A leucine on one helix of ribosome-binding factor A, its oily side chain set between a lysine one turn back and a glutamate next door, captures the mixed chemistry of this target. The protein comes from an unclassified Candidatus Dependentiae bacterium, and the binder was a 68-residue minibinder. All structures and binding outcomes described here were computed, not measured.

Target: MRSTVQDIKRRQKESLLYREISKLFLEVALDNPGFQSLFINKVVLSPDKGLCTVYFYSPKGIDFFKTQLEALKLFKPSLRKALSQTINSRRVPQIVFAFDSQLEKQEHIEQLLDQIKQEND

Starting binder: SEEDFREIIQVHEEGKAAFFEKLREIREESGEITEEEFENALEEMEEYIRKNLEVAIEEIRERRREQQ

The two are predicted to dock like this:
């Protein structure tokens, strides 16, 4: 209960980062065909907000994601620069790119169903 | 794996494909993509995905009800 305010603020920052990172990613993906087969599923901040993990998925699978890691690492500096200009924070978190292997599980589909219910209510 | 998951992924793929094709076409015709054109294409992609995810999710719900 005492950590609830910190959890809410962390979730709010995750939502902001998700929107900004997704927009910046789509911008660079225009000229990077491999990126066009990746989409960002979610963004997770560490409890201290110092680490931001960007979870990707691709219908081409994790092996394809791995082929894009070198190019994604080159995207990271420009991403951090752009984030420093758009988020209201003195420190931009460290960025890590990961594959969301849980997205394919049946549990994820049920989570989407629950999310749509809440949004339509 | 499941048809439900494939349907969800297909909606995202279709929205993104249309987004990139629209922007490519604008740049080929005009030489550049304005901020307004980029934001309009982004809004169109987001609306497409939202609308079609709602349809796909409702179809999934109906199939699950009919399974018993």
């Amino acid at each position: 209960m005492r950590s609830t305010v910190q959890d809410i603020k962390r979730r709010q920052k995750e939502s902001l980062l998700y929107r900004e990172i997704s927009k910046l990613f789509l911008e660079v993906a225009l000229d990077n065909p491999g990126f066009q087969s990746l989409f960002i599923n979610k963004v997770v901040l560490s409890p201290d907000k110092g680490l931001c993990t960007v979870y990707f998925y691709s219908p081409k699978g994790i092996d394809f994601f791995k082929t894009q890691l070198e190019a994604l690492k080159l995207f990271k500096p420009s991403l951090r620069k752009a984030l420093s200009q758009t988020i209201n924070s003195r420190r931009v978190p460290q960025i890590v790119f990961a594959f969301d292997s849980q997205l394919e599980k049946q549990e994820h589909i049920e989570q989407l169903l629950d999310q749509i219910k809440q949004e339509n209510d | 794996s499941e048809e439900d998951f494939r349907e969800i992924i297909q909606v995202h793929e279709e929205g993104k494909a249309a987004f990139f094709e629209k922007l490519r076409e604008i740049r080929e015709e005009s030489g550049e993509i304005t901020e307004e054109e980029f934001e309009n294409a982004l809004e169109e992609m987001e609306e497409y995905i939202r609308k079609n995810l709602e349809v796909a999710i409702e179809e999934i719900r109906e199939r699950r009800r009919e399974q018993q």

Each step made swaps in the template, the best binder so far, and was compared with it. The starting template had no reliably modelled position on the target.

The first step swapped Phe5 to Tyr and Phe20 to Val in the binder's first helix. The pair came out behind in the prediction. Neither version docked convincingly, so contacts could not explain why.

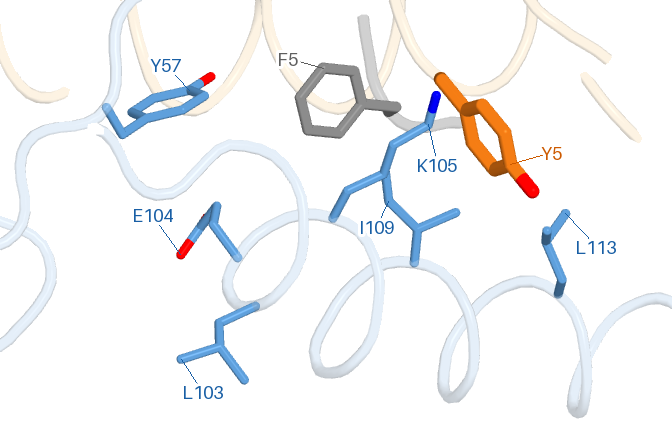
Phe5 to Tyr near target Tyr57, Leu103 and Ile109, with the old side chain gray, the new one orange and target residues blue. These views use one predicted model apiece and draw its polar contacts as dashes; only those that persist from model to model count as bonds in the text.

Swapping Phe20 to Arg on its own also ranked lower. A flexible, charged chain replaced an oily ring, but the binding position remained too uncertain to interpret.

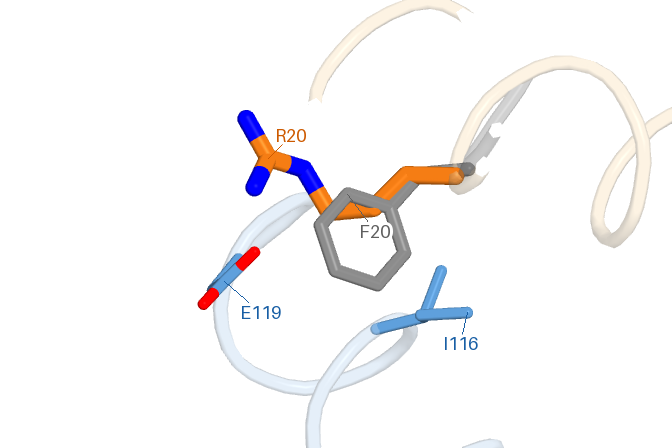
Phe20 to Arg, with the old binder overlaid on the new pose and target Ile116 and Glu119 drawn.

With Glu13 to His and Lys16 to Gln, predicted binding was improved. A defined complex emerged, in which Gln16 hydrogen-bonded to the backbone of target Leu38 and His13 grazed target Pro59. A neutral amide suits exposed backbone, although either swap could have helped. This became the template.

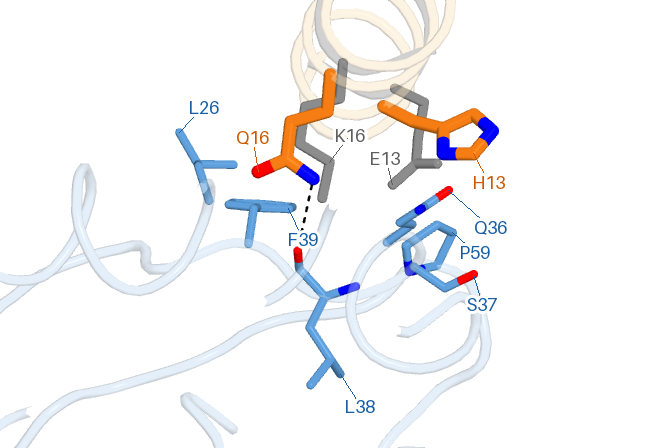
Glu13 to His and Lys16 to Gln, with target Leu38, Phe39 and Pro59.

Next, His13 went back to Glu and Phe19 changed to Tyr, and the design ranked much higher. Glu13 lay against target Phe39 and Pro59, a fuller contact than histidine had made. Tyr19 rested on target Leu26 just as phenylalanine had, so its hydroxyl had no evident role. Both swaps were kept, leaving Gln16 and Tyr19 as the only differences from the start.

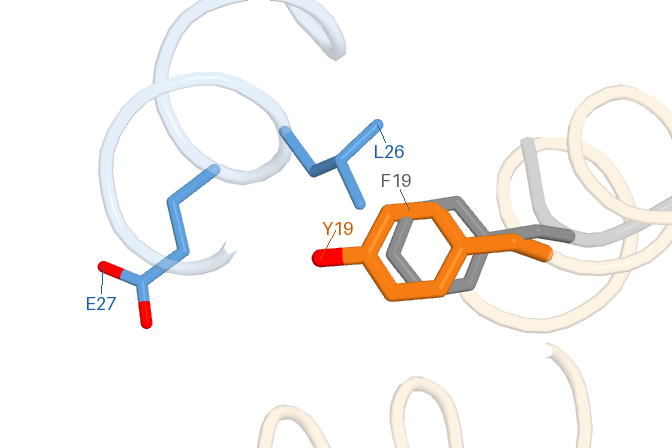
Phe19 to Tyr beside target Leu26 and Glu27.

Phe5 to Tyr, now with Glu58 to Gln, was expected to give a much weaker binder. The ring at position 5 kept target Leu103 and Glu104 but left Tyr57 for Lys105 and Ile109. Position 58 made no lasting contact either way. The hydroxyl may have displaced the ring, though the pairing left this unproven.

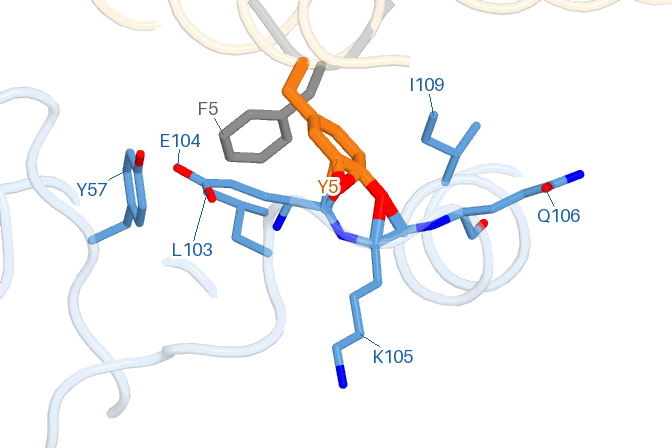
Phe5 to Tyr among target Tyr57, Leu103, Glu104, Lys105 and Ile109.

In the binder's second helix, Glu35 to Ala with Phe38 to Leu sharply reduced predicted binding. Glu35 had brushed target Lys23, and Phe38 had leaned on target Glu27. With both side chains smaller, the binder no longer docked reliably.

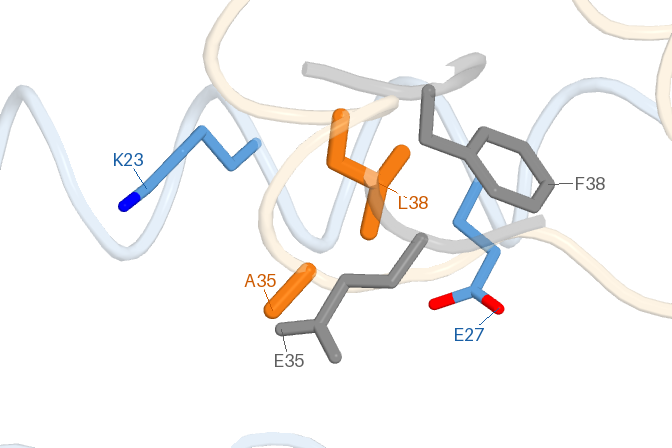
Glu35 to Ala and Phe38 to Leu, with target Lys23 and Glu27.

Phe38 to His and Glu46 to Gly came out far behind in the prediction. His38 added a hydrogen bond to target Glu27, but Gly46 gave up a salt bridge with target Arg19. Glycine also tends to loosen helices, so these costs plausibly outweighed the new bond.

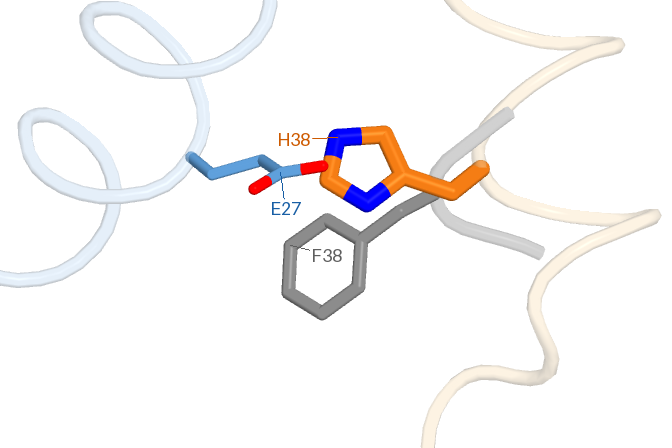
Phe38 to His beside target Glu27.

A single swap, Leu42 to Phe, was predicted to stabilize the complex. Leucine had reached only target Lys23, whereas the ring covered Arg19, Ser22, Lys23 and Leu26. Arginine and lysine have long hydrocarbon stems, which probably gave the broad ring a good surface to lie on. Phe42 joined the template.

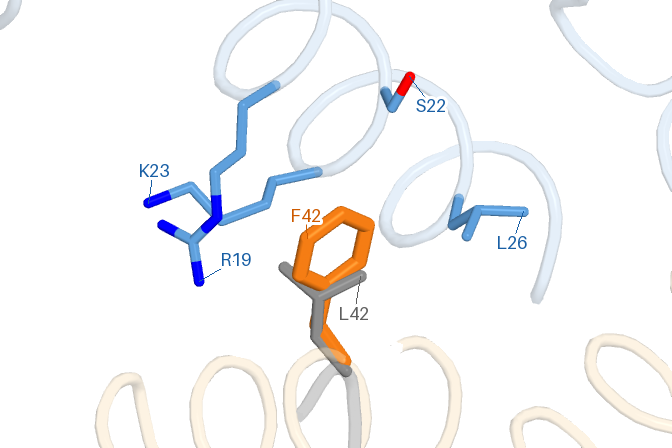
Leu42 to Phe against target Arg19, Ser22, Lys23 and Leu26.

The step combining Ile8 to Val with Leu23 to Ile ranked lower. Val8 lost a faint touch on target Leu112, while Ile23 still met target Leu30. Farther away, the second helix lost contacts with target Glu110, Leu113 and Ile116, suggesting that small changes in shape had shifted the binder.

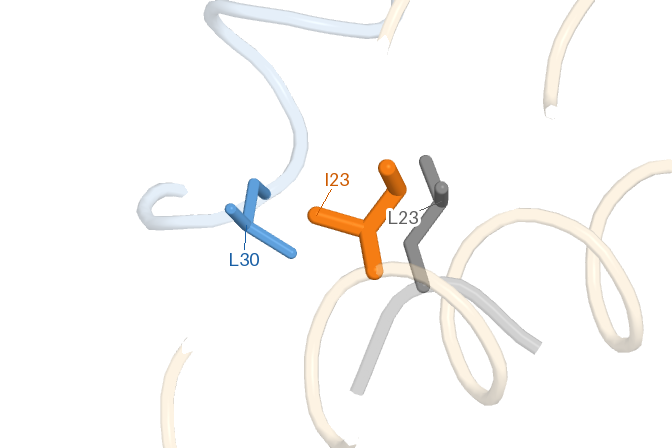
Leu23 to Ile beside target Leu30.

Phe5 to Leu left predicted binding essentially unchanged. The ring had touched target Tyr57, Leu103, Glu104 and Ile109, and leucine retained only Leu103. A new salt bridge from binder Glu43 to target Arg19 may have compensated. The template kept Phe5, though the ring appeared dispensable.

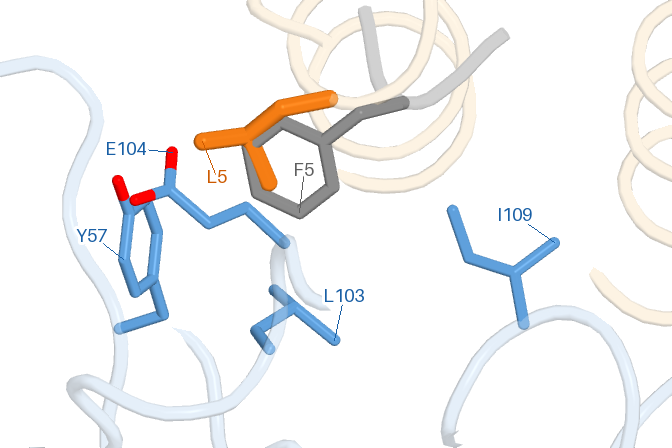
Phe5 to Leu, with target Tyr57, Leu103, Glu104 and Ile109.

Tried alone, Phe38 to Leu was predicted to destabilize the complex. In this template the ring spanned target Glu27 and Leu30, while leucine reached only Glu27. The lost hydrophobic contact was a likely cause, although contacts farther along the second helix also rearranged.

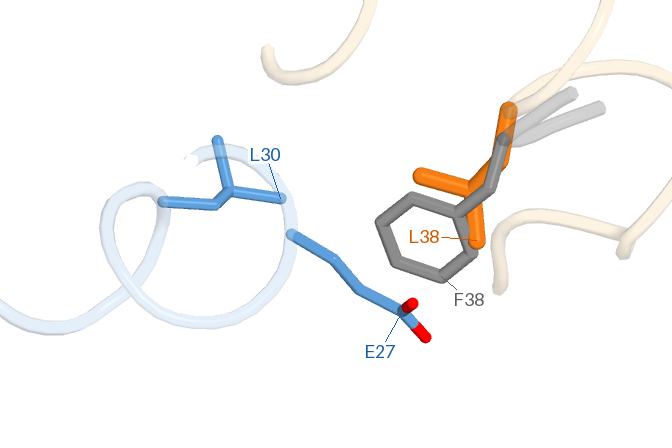
Phe38 to Leu, with target Glu27 and Leu30.

Gln16 to Arg with Arg61 to Leu ranked about level with the template. Arg16 kept the hydrogen bond to the backbone of target Leu38 and added bonds at Phe35 and Gln36. Leu61 traded a backbone bond to target Leu113 for packing against Leu113 and Lys117. Gains and losses may have cancelled, and neither swap was kept.

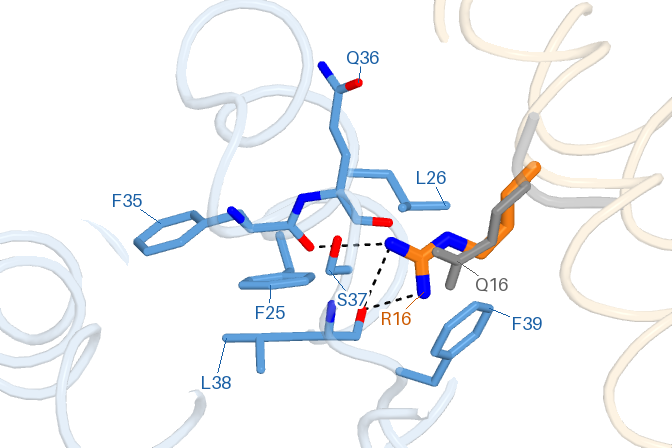
Gln16 to Arg near target Phe35, Gln36, Leu38 and Phe39.

After Phe20 to Val and Phe42 to Tyr, predicted binding was greatly reduced. Phe20 had covered target Leu26, Ala29, Leu30 and Gln36, and Phe42 had met Leu26 from the other helix. Shrinking one and adding a hydroxyl to the other left no dependable docking, and their effects could not be separated.

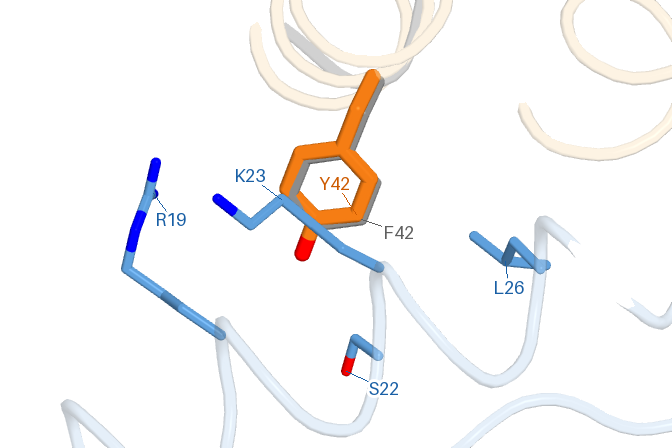
Phe42 to Tyr, with target Arg19, Ser22, Lys23 and Leu26.

Phe42 to Val together with Arg61 to Glu ranked far lower. Valine only skimmed target Lys23 and Leu26, and binder Gln16 and Phe20 also lost their hold on Leu26. Glu61 exchanged its predecessor's backbone bond for a salt bridge with target Lys117, which apparently could not make up for the lost packing.

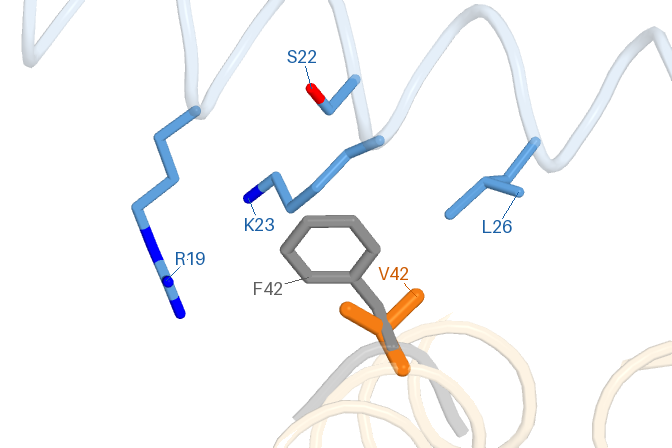
Phe42 to Val, with target Arg19, Ser22, Lys23 and Leu26.

A binder carrying Leu23 to Tyr and Arg24 to Tyr was expected to be much weaker. Leu23 had rested on target Leu30, and Arg24 had lightly touched Leu30 and Gln36. Two bulky rings may have crowded this spot, but the model gave no trustworthy placement to confirm it.

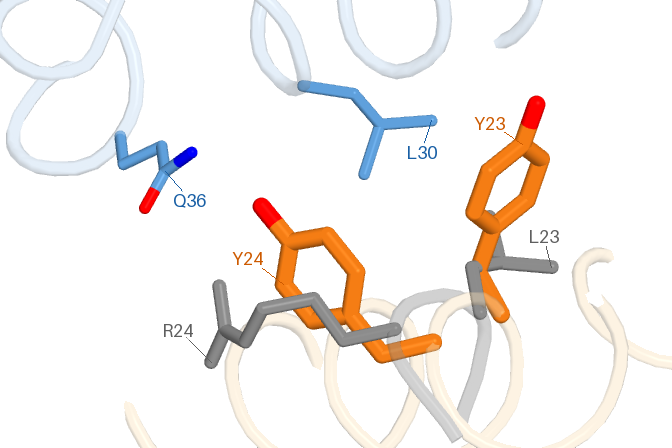
Leu23 to Tyr and Arg24 to Tyr near target Leu30 and Gln36.

Phe20 to Tyr plus Phe42 to Val also fell far behind in the prediction. Both phenylalanines had pressed on target Leu26, and without them the docking became uncertain. The result fitted a need for nonpolar rings here without isolating either swap.

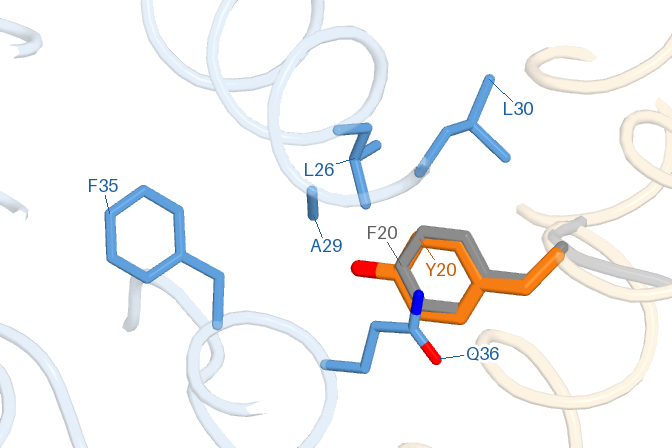
Phe20 to Tyr, with target Leu26, Ala29, Leu30 and Gln36.

Ile9 to Phe and Ile57 to Ala came out ahead in the prediction. Phe9 retained target Phe39 and Tyr57 and extended to Pro59, a cluster of rings well suited to an aromatic partner. Ala57 kept target Ile116 but released Leu113, which binder Ile8 now met. Gln16 gained a hydrogen bond to the backbone of target Gln36. The credit belonged to the pair, and both entered the template.

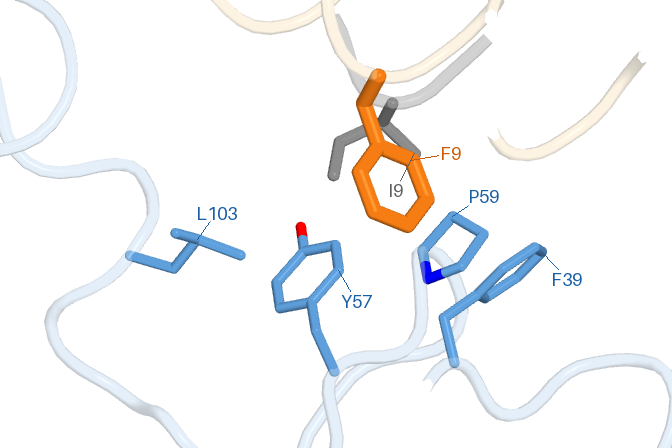
Ile9 to Phe among target Phe39, Tyr57, Pro59 and Leu103.

Phe5 to Trp with Phe42 to Val was predicted to destabilize the complex severely. Despite its size, Trp5 held only target Tyr57 and Leu103, and Val42 held only Lys23. Binder Glu39 also lost its salt bridge to target Arg19. Every design with Val42 had fared badly, which pointed to the missing ring, though each carried a second swap.

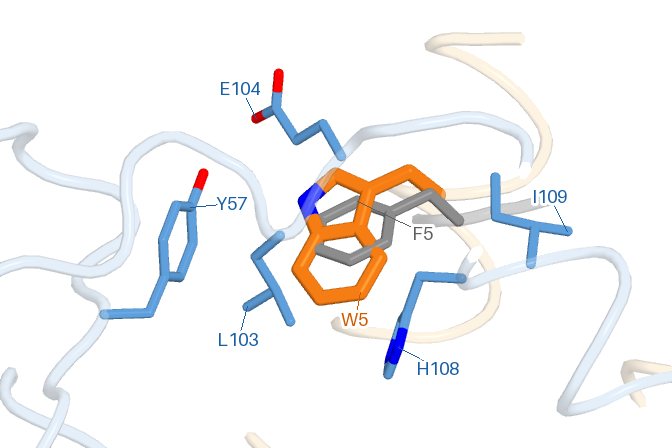
Phe5 to Trp, with target Tyr57, Leu103, Glu104 and Ile109.

The best design overall therefore carried Phe9, Gln16, Tyr19, Phe42 and Ala57. It ranked far higher than the start and had a confidently predicted interface.

Final binder: SEEDFREIFQVHEEGQAAYFEKLREIREESGEITEEEFENAFEEMEEYIRKNLEVAAEEIRERRREQQ

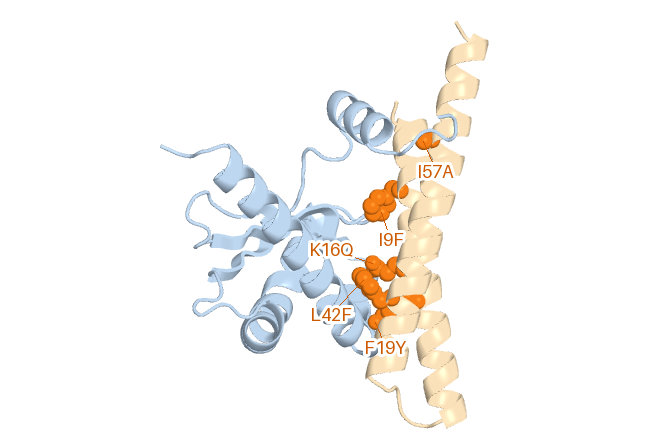
The whole final complex, with the target pale blue, the binder pale orange and side chains that differ from the start as orange spheres.

The predictions favored hydrophobic cover for target Leu26 and Leu30, supplied by binder Tyr19, Phe20, Leu23, Phe42 and Met45. Phenylalanine outranked leucine at binder positions 38 and 42 in single swaps, the clearest evidence for broad rings along this target helix. Around target Phe39 and Tyr57, the favored design placed a ring at position 9 and a hydrogen-bond donor at 16 facing exposed backbone, while position 5 tolerated leucine.

Complementary charges bordered this packing: binder Glu39 and Glu46 faced target Arg19, Arg27 faced target Asp31, and Arg64 faced target Glu110. Binder Ile8, Leu53, Ala57 and Ile60 covered target Leu113 and Ile116.

The predictions argued against shrinking the rings at binder positions 20, 38 and 42 and, less certainly, against glycine at 46 or larger rings at 5, 23 and 24. An extra hydrogen bond or salt bridge was not enough to lift a design that gave up established contacts.